A two-helix minibinder against a HEPN AbiU2-like protein

The starting design is a 69-residue minibinder that lays two helices against a largely helical surface of a HEPN AbiU2-like domain-containing protein from Hyphomicrobiales. The structures and effects described here come from a predictive model, and real binding may differ.

Target sequence: MKPLPLNRRLDRIAQHISRARIFLDLWFYFEEQDSRRELIATMRHYNEFFRFTPHAYFATYVIYIAGVFDKNRGTISLYSLFREVKAAGCLNAGDTAAVKALLAQAKPIADKVTILRHNAFAHRSAHTSYDDVFKMAAVKPDELRDLTNLALNVANRLLMARGLPEHVVTSLPREAAEAMMQKLA

Starting binder: MDKDFKELFEFVFEQYISLVKEKNSGGIDDETFKDLIQPLKQILIFLAYDFDEDIEEVLEKLEKVMEEN

Backbone model:
């Protein structure tokens, strides 16, 4: 297996964070109380599809974001990439401190994501509620949004340190889901 | 890690097959099927790309499911 160059791995992890954010936004769209009130009749009409699709979005999010914060030394993670960009001499003391501060803020939430990851596939048959999963992990849904924003901020600072363009999260997939639900109504 | 992506791919692929069967049995019409299948296809393509799988092989699998079910 050939390791990808540092710049390619930075771009790839930022892409994974952006994809994680997309799937989190989709999951929120279908599962948040405000959205569900408007969507519930349509979701029930196509119940065989919609009883599983939000779980697919949630599981996809958890797998992507857990990988971003994976502490295993053999993996591409924000921790390993931060060490590499720092070792390359691309970060001054101020930038190093800023990234450390962001990672410190992320750490309590990232640690809880490992618990979510262990339960991401427990929903194959829809036997476990989200309330149970979030309670077991001691994490709130809004903390996942915070974690994802922190992850993107770190990734973009590392990209900028390498002279690479920042990644911006797209709303197009959520907009497509909204358009689809209007058509199915 | 590779195991997690594979398990997720299989989970979404099972839903893809189920939806194709629903369409072929007449449980949903063509327009509804096209709308519902697209998000599943998108997830499978993203996973194949990020998992370093051959995207064309995945597309061929999806097409084959359509033909065989």
């Amino acid at each position: 297996m050939k390791p990808l160059p540092l710049n390619r791995r930075l771009d790839r992890i930022a892409q994974h964070i952006s994809r994680a954010r997309i799937f989190l936004d989709l999951w929120f769209y279908f599962e948040e109380q405000d959205s569900r009130r408007e969507l519930i009749a349509t979701m029930r009409h196509y119940n065989e599809f919609f009883r599983f699709t939000p779980h697919a979005y949630f599981a996809t999010y958890v797998i992507y974001i857990a990988g971003v914060f994976d502490k295993n030394r053999g993996t591409i993670s924000l921790y390993s990439l931060f060490r590499e960009v720092k070792a390359a001499g691309c970060l001054n003391a101020g930038d190093t401190a800023a990234v450390k501060a962001l990672l410190a803020q992320a750490k309590p939430i990232a640690d809880k994501v490992t618990i979510l990851r262990h339960n991401a596939f427990a929903h194959r048959s829809a036997h476990t509620s989200y309330d149970d999963v979030f309670k077991m992990a001691a994490v709130k849904p809004d903390e996942l949004r915070d974690l994802t924003n922190l992850a993107l901020n770190v990734a973009n600072r590392l990209l900028m340190a390498r002279g690479l363009p920042e990644h911006v999260v797209t709303s197009l997939p959520r907009e497509a889901a909204e358009a689809m639900m209007q058509k199915l109504a | 890690m590779d195991k997690d992506f594979k398990e997720l791919f299989e989970f979404v692929f099972e839903q893809y097959i189920s939806l194709v069967k629903e369409k072929n049995s007449g449980g949903i019409d063509d327009e509804t099927f096209k709308d519902l299948i697209q998000p599943l296809k998108q997830i499978l393509i993203f996973l194949a790309y990020d998992f370093d799988e051959d995207i064309e092989e995945v597309l061929e699998k999806l097409e084959k499911v359509m033909e065989e079910n």

The binder's first helix sets Leu8 against the target's Ala59, Thr60, Ile63 and Phe121. Its second runs along the target's Phe49, Phe50, Phe23 and Tyr64, ending where binder Asp50 meets target His16 and Arg19. Each mutant is compared with the parent sequence, meaning the best design up to that point, and all edits are in the binder.

The first mutant, D52Y, replaces a loop aspartate that forms a salt bridge with target Arg12. By the model, binding is about as likely as before, and the parent sequence stands. Tyr52 finds no lasting partner, so this peripheral bridge appears dispensable.

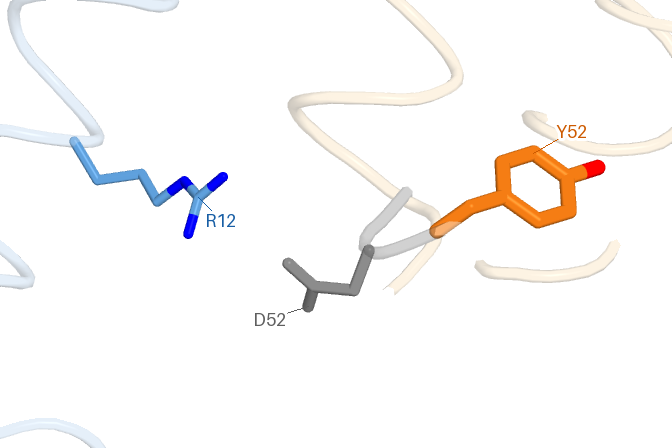
D52Y beside target Arg12, with the old side chain gray, the new one orange and target residues blue. Each close-up shows one of several predicted models, with close polar atoms joined by dashes; the text counts only contacts that most of the models share.

F11I and T32A come together. Phe11 lies against the target's His55, Ala56 and Arg124, and Thr32 against its Tyr46. The model finds this mutant more likely to bind, and it becomes the parent sequence. Ile11 reaches target Phe52 and Phe121 while keeping Arg124, Ala32 stays on Tyr46, and binder Gln15 gains a hydrogen bond to the backbone of target Glu48. The smaller side chains may let the helices settle better, though neither edit is tested alone.

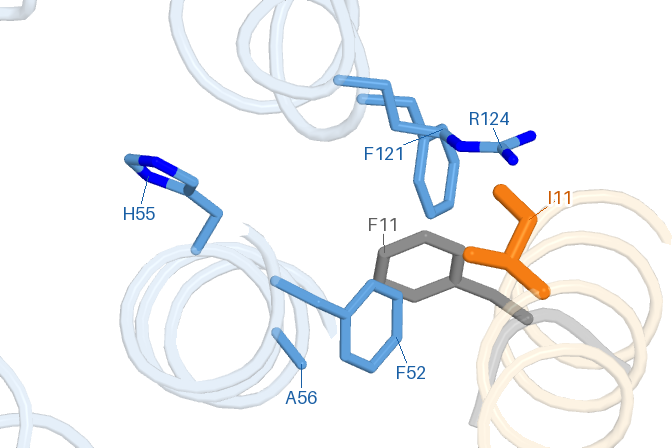
F11I among target Phe52, His55, Ala56, Phe121 and Arg124.

L8E changes the leucine on target Thr60, Ile63 and Phe121, while F46S removes a ring resting on target Arg19 and Phe23. Predicted binding becomes far less likely, and both edits are dropped. The model cannot place this binder reliably. Burying a carboxylate in a nonpolar patch is a plausible cause, and serine may add to the cost by leaving Phe23 uncovered.

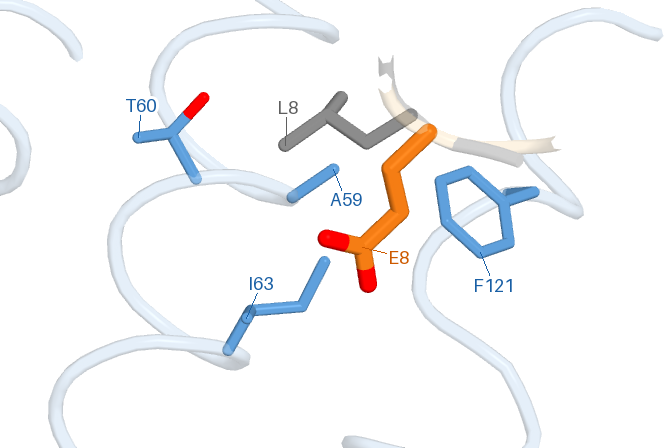
L8E laid onto the parent's pose, with target Ala59, Thr60, Ile63 and Phe121.

L47V shortens a leucine that only grazes target Tyr64. The predicted chance of binding hardly moves, so Leu47 stays. Valine sits against Tyr64 and binder Asp50 gains backbone hydrogen bonds, but binder Ile43 loses target Phe23, perhaps an even trade.

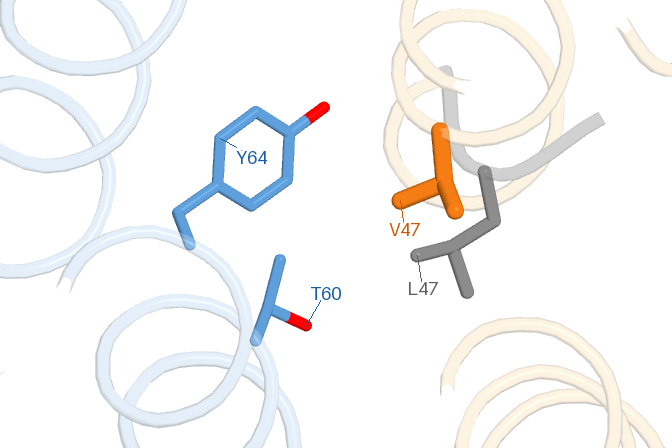
L47V near target Thr60 and Tyr64.

D4P and E7Q remove two acids from the first helix. Asp4 touches target Ile63 and pairs with Arg117, and Glu7 leans on target Phe121. This mutant is far less likely to bind, by the model, and is set aside. Pro4 and Gln7 keep the nonpolar contacts, but the salt bridge disappears, the binder shifts, and its Gln15 loses the bond to target Glu48. The lost charges could be responsible, as could proline's constraint on the backbone.

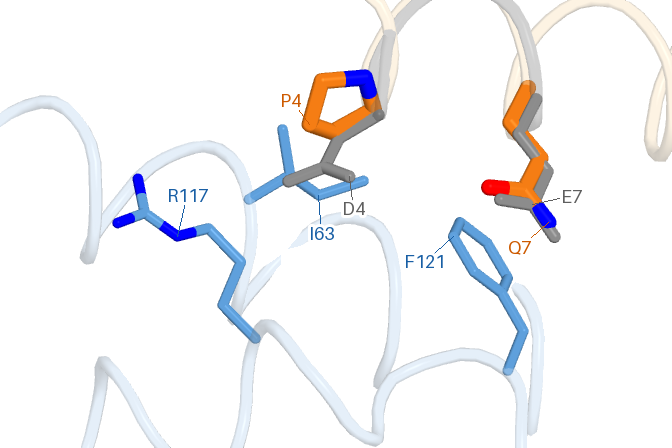
D4P and E7Q with target Ile63, Arg117 and Phe121.

E14Q neutralizes a glutamate that, in the parent sequence, just brushes target Arg124. The model sees no real change in the likelihood of binding, and the edit is not kept. Gln14 holds no persistent contact, which suggests the charge was contributing little.

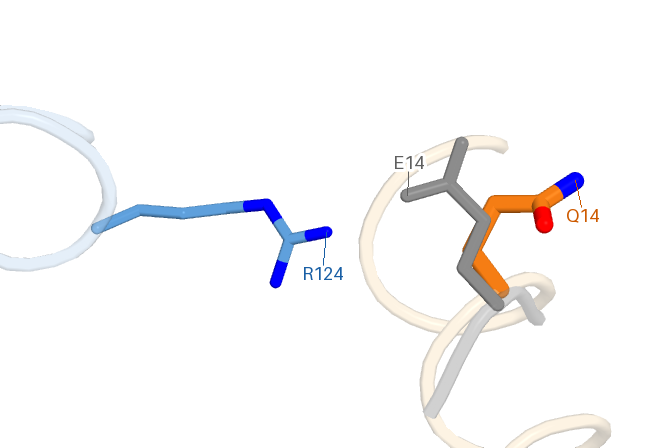
E14Q beside target Arg124.

L8W and V12F enlarge the leucine on target Thr60, Ile63 and Phe121 and the valine on target Phe52. Binding is far less likely in the model, and the parent sequence is retained. No dependable placement emerges. Both replacements are hydrophobic, so the likely trouble is that one or both rings are too bulky for the space.

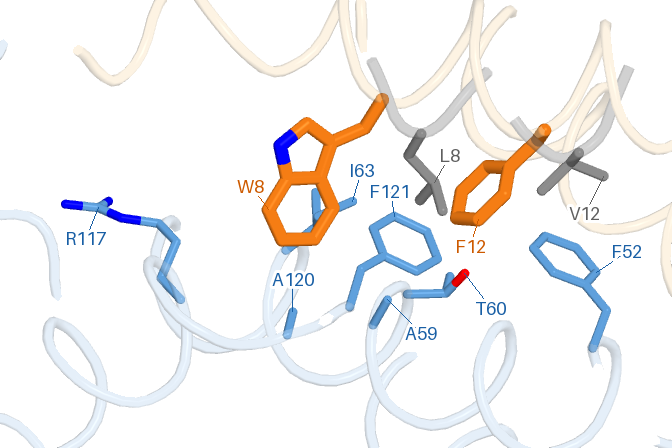
L8W and V12F with target residues including Phe52, Thr60, Ile63 and Phe121.

D35L replaces an aspartate that touches target Met180 and bridges to Lys183. With it, F46T replaces the ring on target Arg19 and Phe23. The pair is more likely to bind, by the model, and both edits carry forward. Leu35 lies along target Lys183 and Leu184, Thr46 keeps Arg19 and Phe23, and binder Pro39 gains target Met180. Nonpolar contact may serve better than an exposed salt bridge here, although the credit cannot be divided. Position 46 evidently does not need a ring.

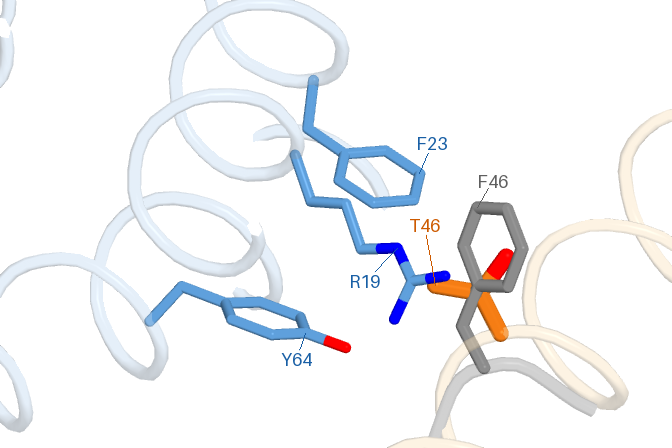
F46T with target Arg19, Phe23 and Tyr64.

L40V trims a leucine touching target Phe49 and Phe52. The mutant comes out about as likely to bind in the model, and Leu40 remains. Valine keeps Phe49 but loses Phe52, while binder Ser18 and Leu19 pick up contacts around target Glu48 that may compensate.

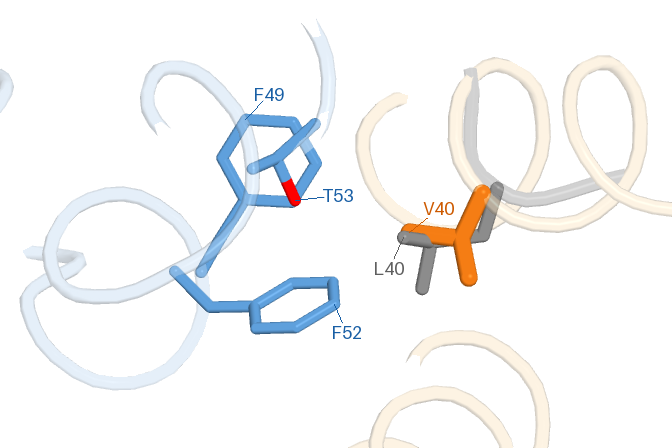
L40V near target Phe49, Phe52 and Thr53.

L36A cuts back a leucine surrounded by the target's Tyr46, Phe49, Phe50 and Leu184. D50Y accompanies it, replacing an aspartate that pairs with target Arg19 and hydrogen-bonds to Tyr64. The model rates binding far less likely, and neither edit survives. The binder's position becomes uncertain. Alanine would leave a hydrophobic hollow unfilled and tyrosine would break the polar network, and either might be enough.

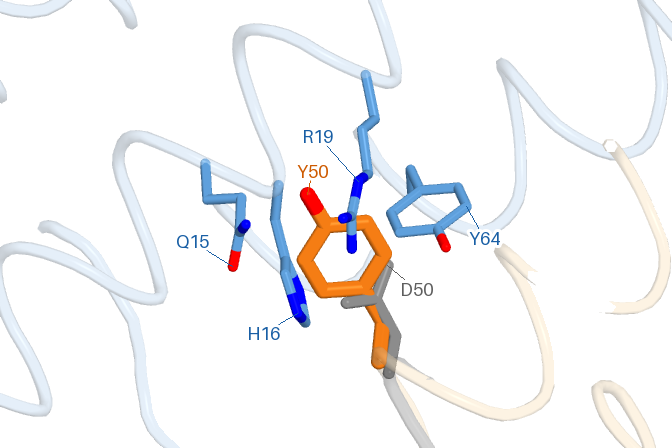
D50Y laid onto the parent's pose, with target Gln15, His16, Arg19 and Tyr64.

E22K reverses a charge at the fringe of target Glu48, and L36M alters the leucine among target Tyr46, Phe49, Phe50 and Leu184. The modelled likelihood of binding stays level, leaving the parent sequence in place. Lys22 forms a salt bridge with Glu48, and Met36 keeps all but Phe50. Methionine seems an adequate filler, while the new bridge either adds little or offsets a small loss.

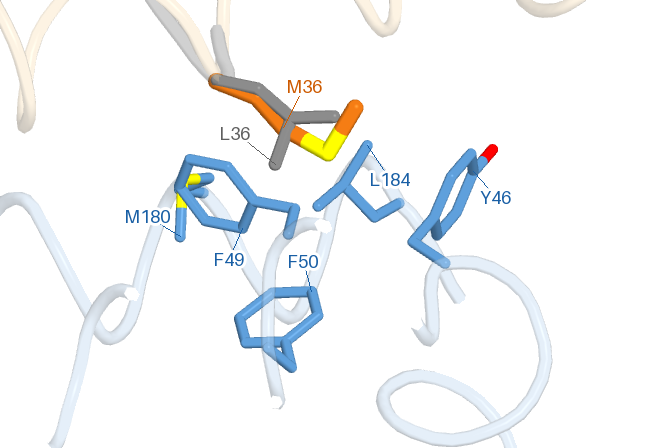
L36M among target Tyr46, Phe49, Phe50, Met180 and Leu184.

L8R returns to the leucine on target Ala59, Thr60, Ile63 and Phe121. Its companion, Q15V, replaces the glutamine that touches target Phe52 and bonds to the Glu48 backbone. By the model, this mutant is far less likely to bind, and it is discarded. No reliable complex is predicted. Arginine would bring bulk and charge into a nonpolar site near target Arg117, and valine cannot make glutamine's hydrogen bond.

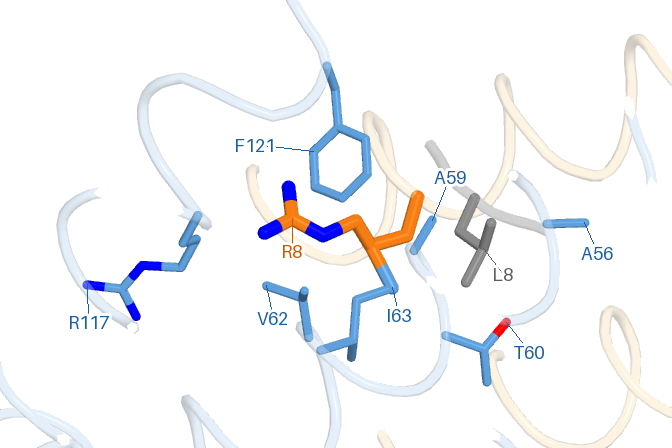
L8R with target residues including Ala59, Thr60, Ile63, Arg117 and Phe121.

A32L enlarges the alanine on target Tyr46, and Y49D replaces a tyrosine in faint contact with the target's Gln15 and Arg19. Binding becomes less likely in the prediction, so the parent sequence holds. Asp49 gains a salt bridge to Arg19 and Leu32 still touches Tyr46, but binder Ile28 and Leu36 lose that ring. Leucine may crowd its neighbors away, though the aspartate could share the blame.

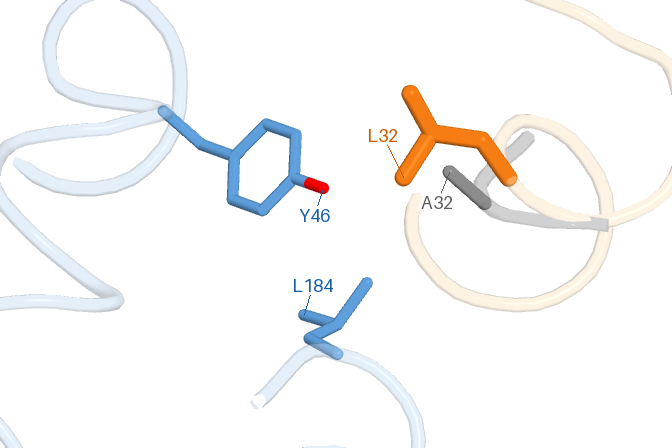
A32L beside target Tyr46 and Leu184.

E7D shortens the glutamate on target Phe121, while L40K swaps the leucine on target Phe49 and Phe52 for lysine. The predicted chance of binding falls steeply, and the edits are left behind. The model finds no convincing arrangement. Since valine is tolerated at position 40, a charge among aromatic rings is the likely problem, but Asp7 may also matter.

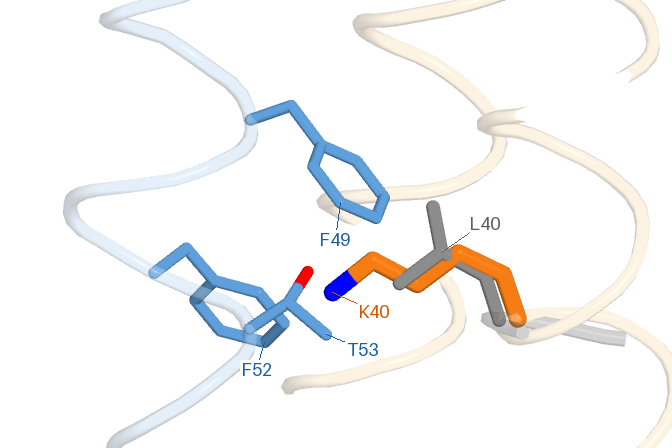
L40K laid onto the parent's pose, with target Phe49, Phe52 and Thr53.

F5Y adds a hydroxyl to the ring on target Ile63 and Tyr64, and T46I changes the threonine on target Arg19 and Phe23. The model judges the mutant neither more nor less likely to bind, and it is not adopted. Tyr5 retains only a light touch on Ile63, while Ile46 keeps both partners. Position 46 seems to accept either branched side chain.

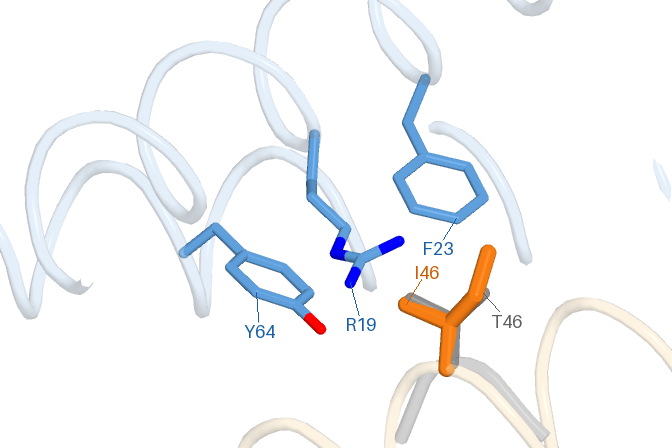
T46I with target Arg19, Phe23 and Tyr64.

Q42F replaces a glutamine with no regular target partner. This mutant is more likely to bind, by the model, and becomes the parent sequence. Phe42 nestles against the target's Ile22, Phe23 and Pro173, and binder Thr46 gains contact with target Tyr64. As the only edit, it earns the credit, probably by covering a hydrophobic patch that glutamine left unused.

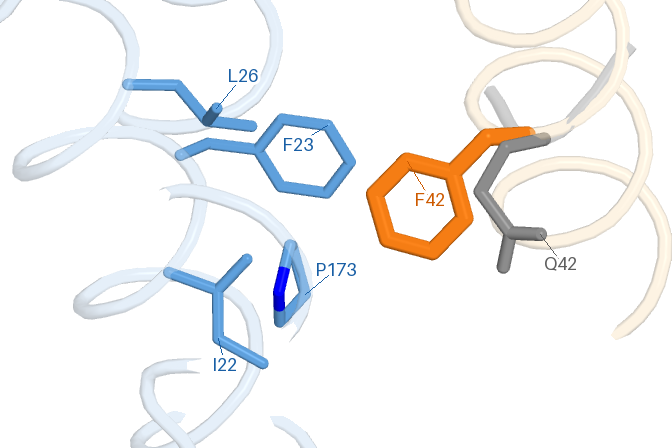
Q42F with target Ile22, Phe23, Leu26 and Pro173.

That mutant is the best design overall, carrying F11I, T32A, D35L, Q42F and F46T. The model places it confidently and finds it far more likely to bind than the start.

Final binder: MDKDFKELFEIVFEQYISLVKEKNSGGIDDEAFKLLIQPLKFILITLAYDFDEDIEEVLEKLEKVMEEN

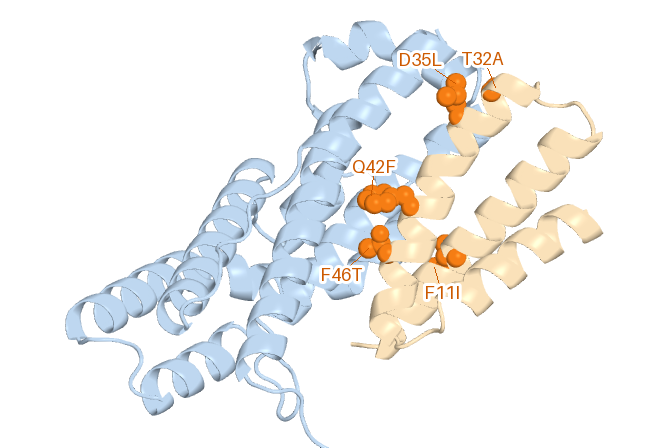
The final complex, with the target pale blue, the binder pale orange and side chains that differ from the start as orange spheres.

The predictions favor a binder that covers this target's hydrophobic surface with side chains of fitting size. On the first helix, that means Leu8 against target Ile63 and Phe121, with Ile11 beside target Phe52. On the second, it means leucine or methionine at 36 and leucine or valine at 40 around target Phe49, and phenylalanine at 42 on target Ile22 and Phe23. A small residue at 32, leucine at 35, and threonine or isoleucine at 46 also appear suitable, on evidence from paired edits.

Among polar contacts, the model favors keeping binder Asp4 with target Arg117, binder Gln15 near target Glu48, and binder Asp50 with target Arg19 and Tyr64, though none is tested alone. Salt bridges at the rim, from binder positions 22, 49 and 52, show no clear predicted benefit. The changes to avoid are charge at 8 or 40, large rings at 8 and 12, and alanine at 36. Each comes with a large predicted loss, always alongside another edit, and the warning is firmest at position 8, where every replacement tried belongs to a mutant the model cannot place.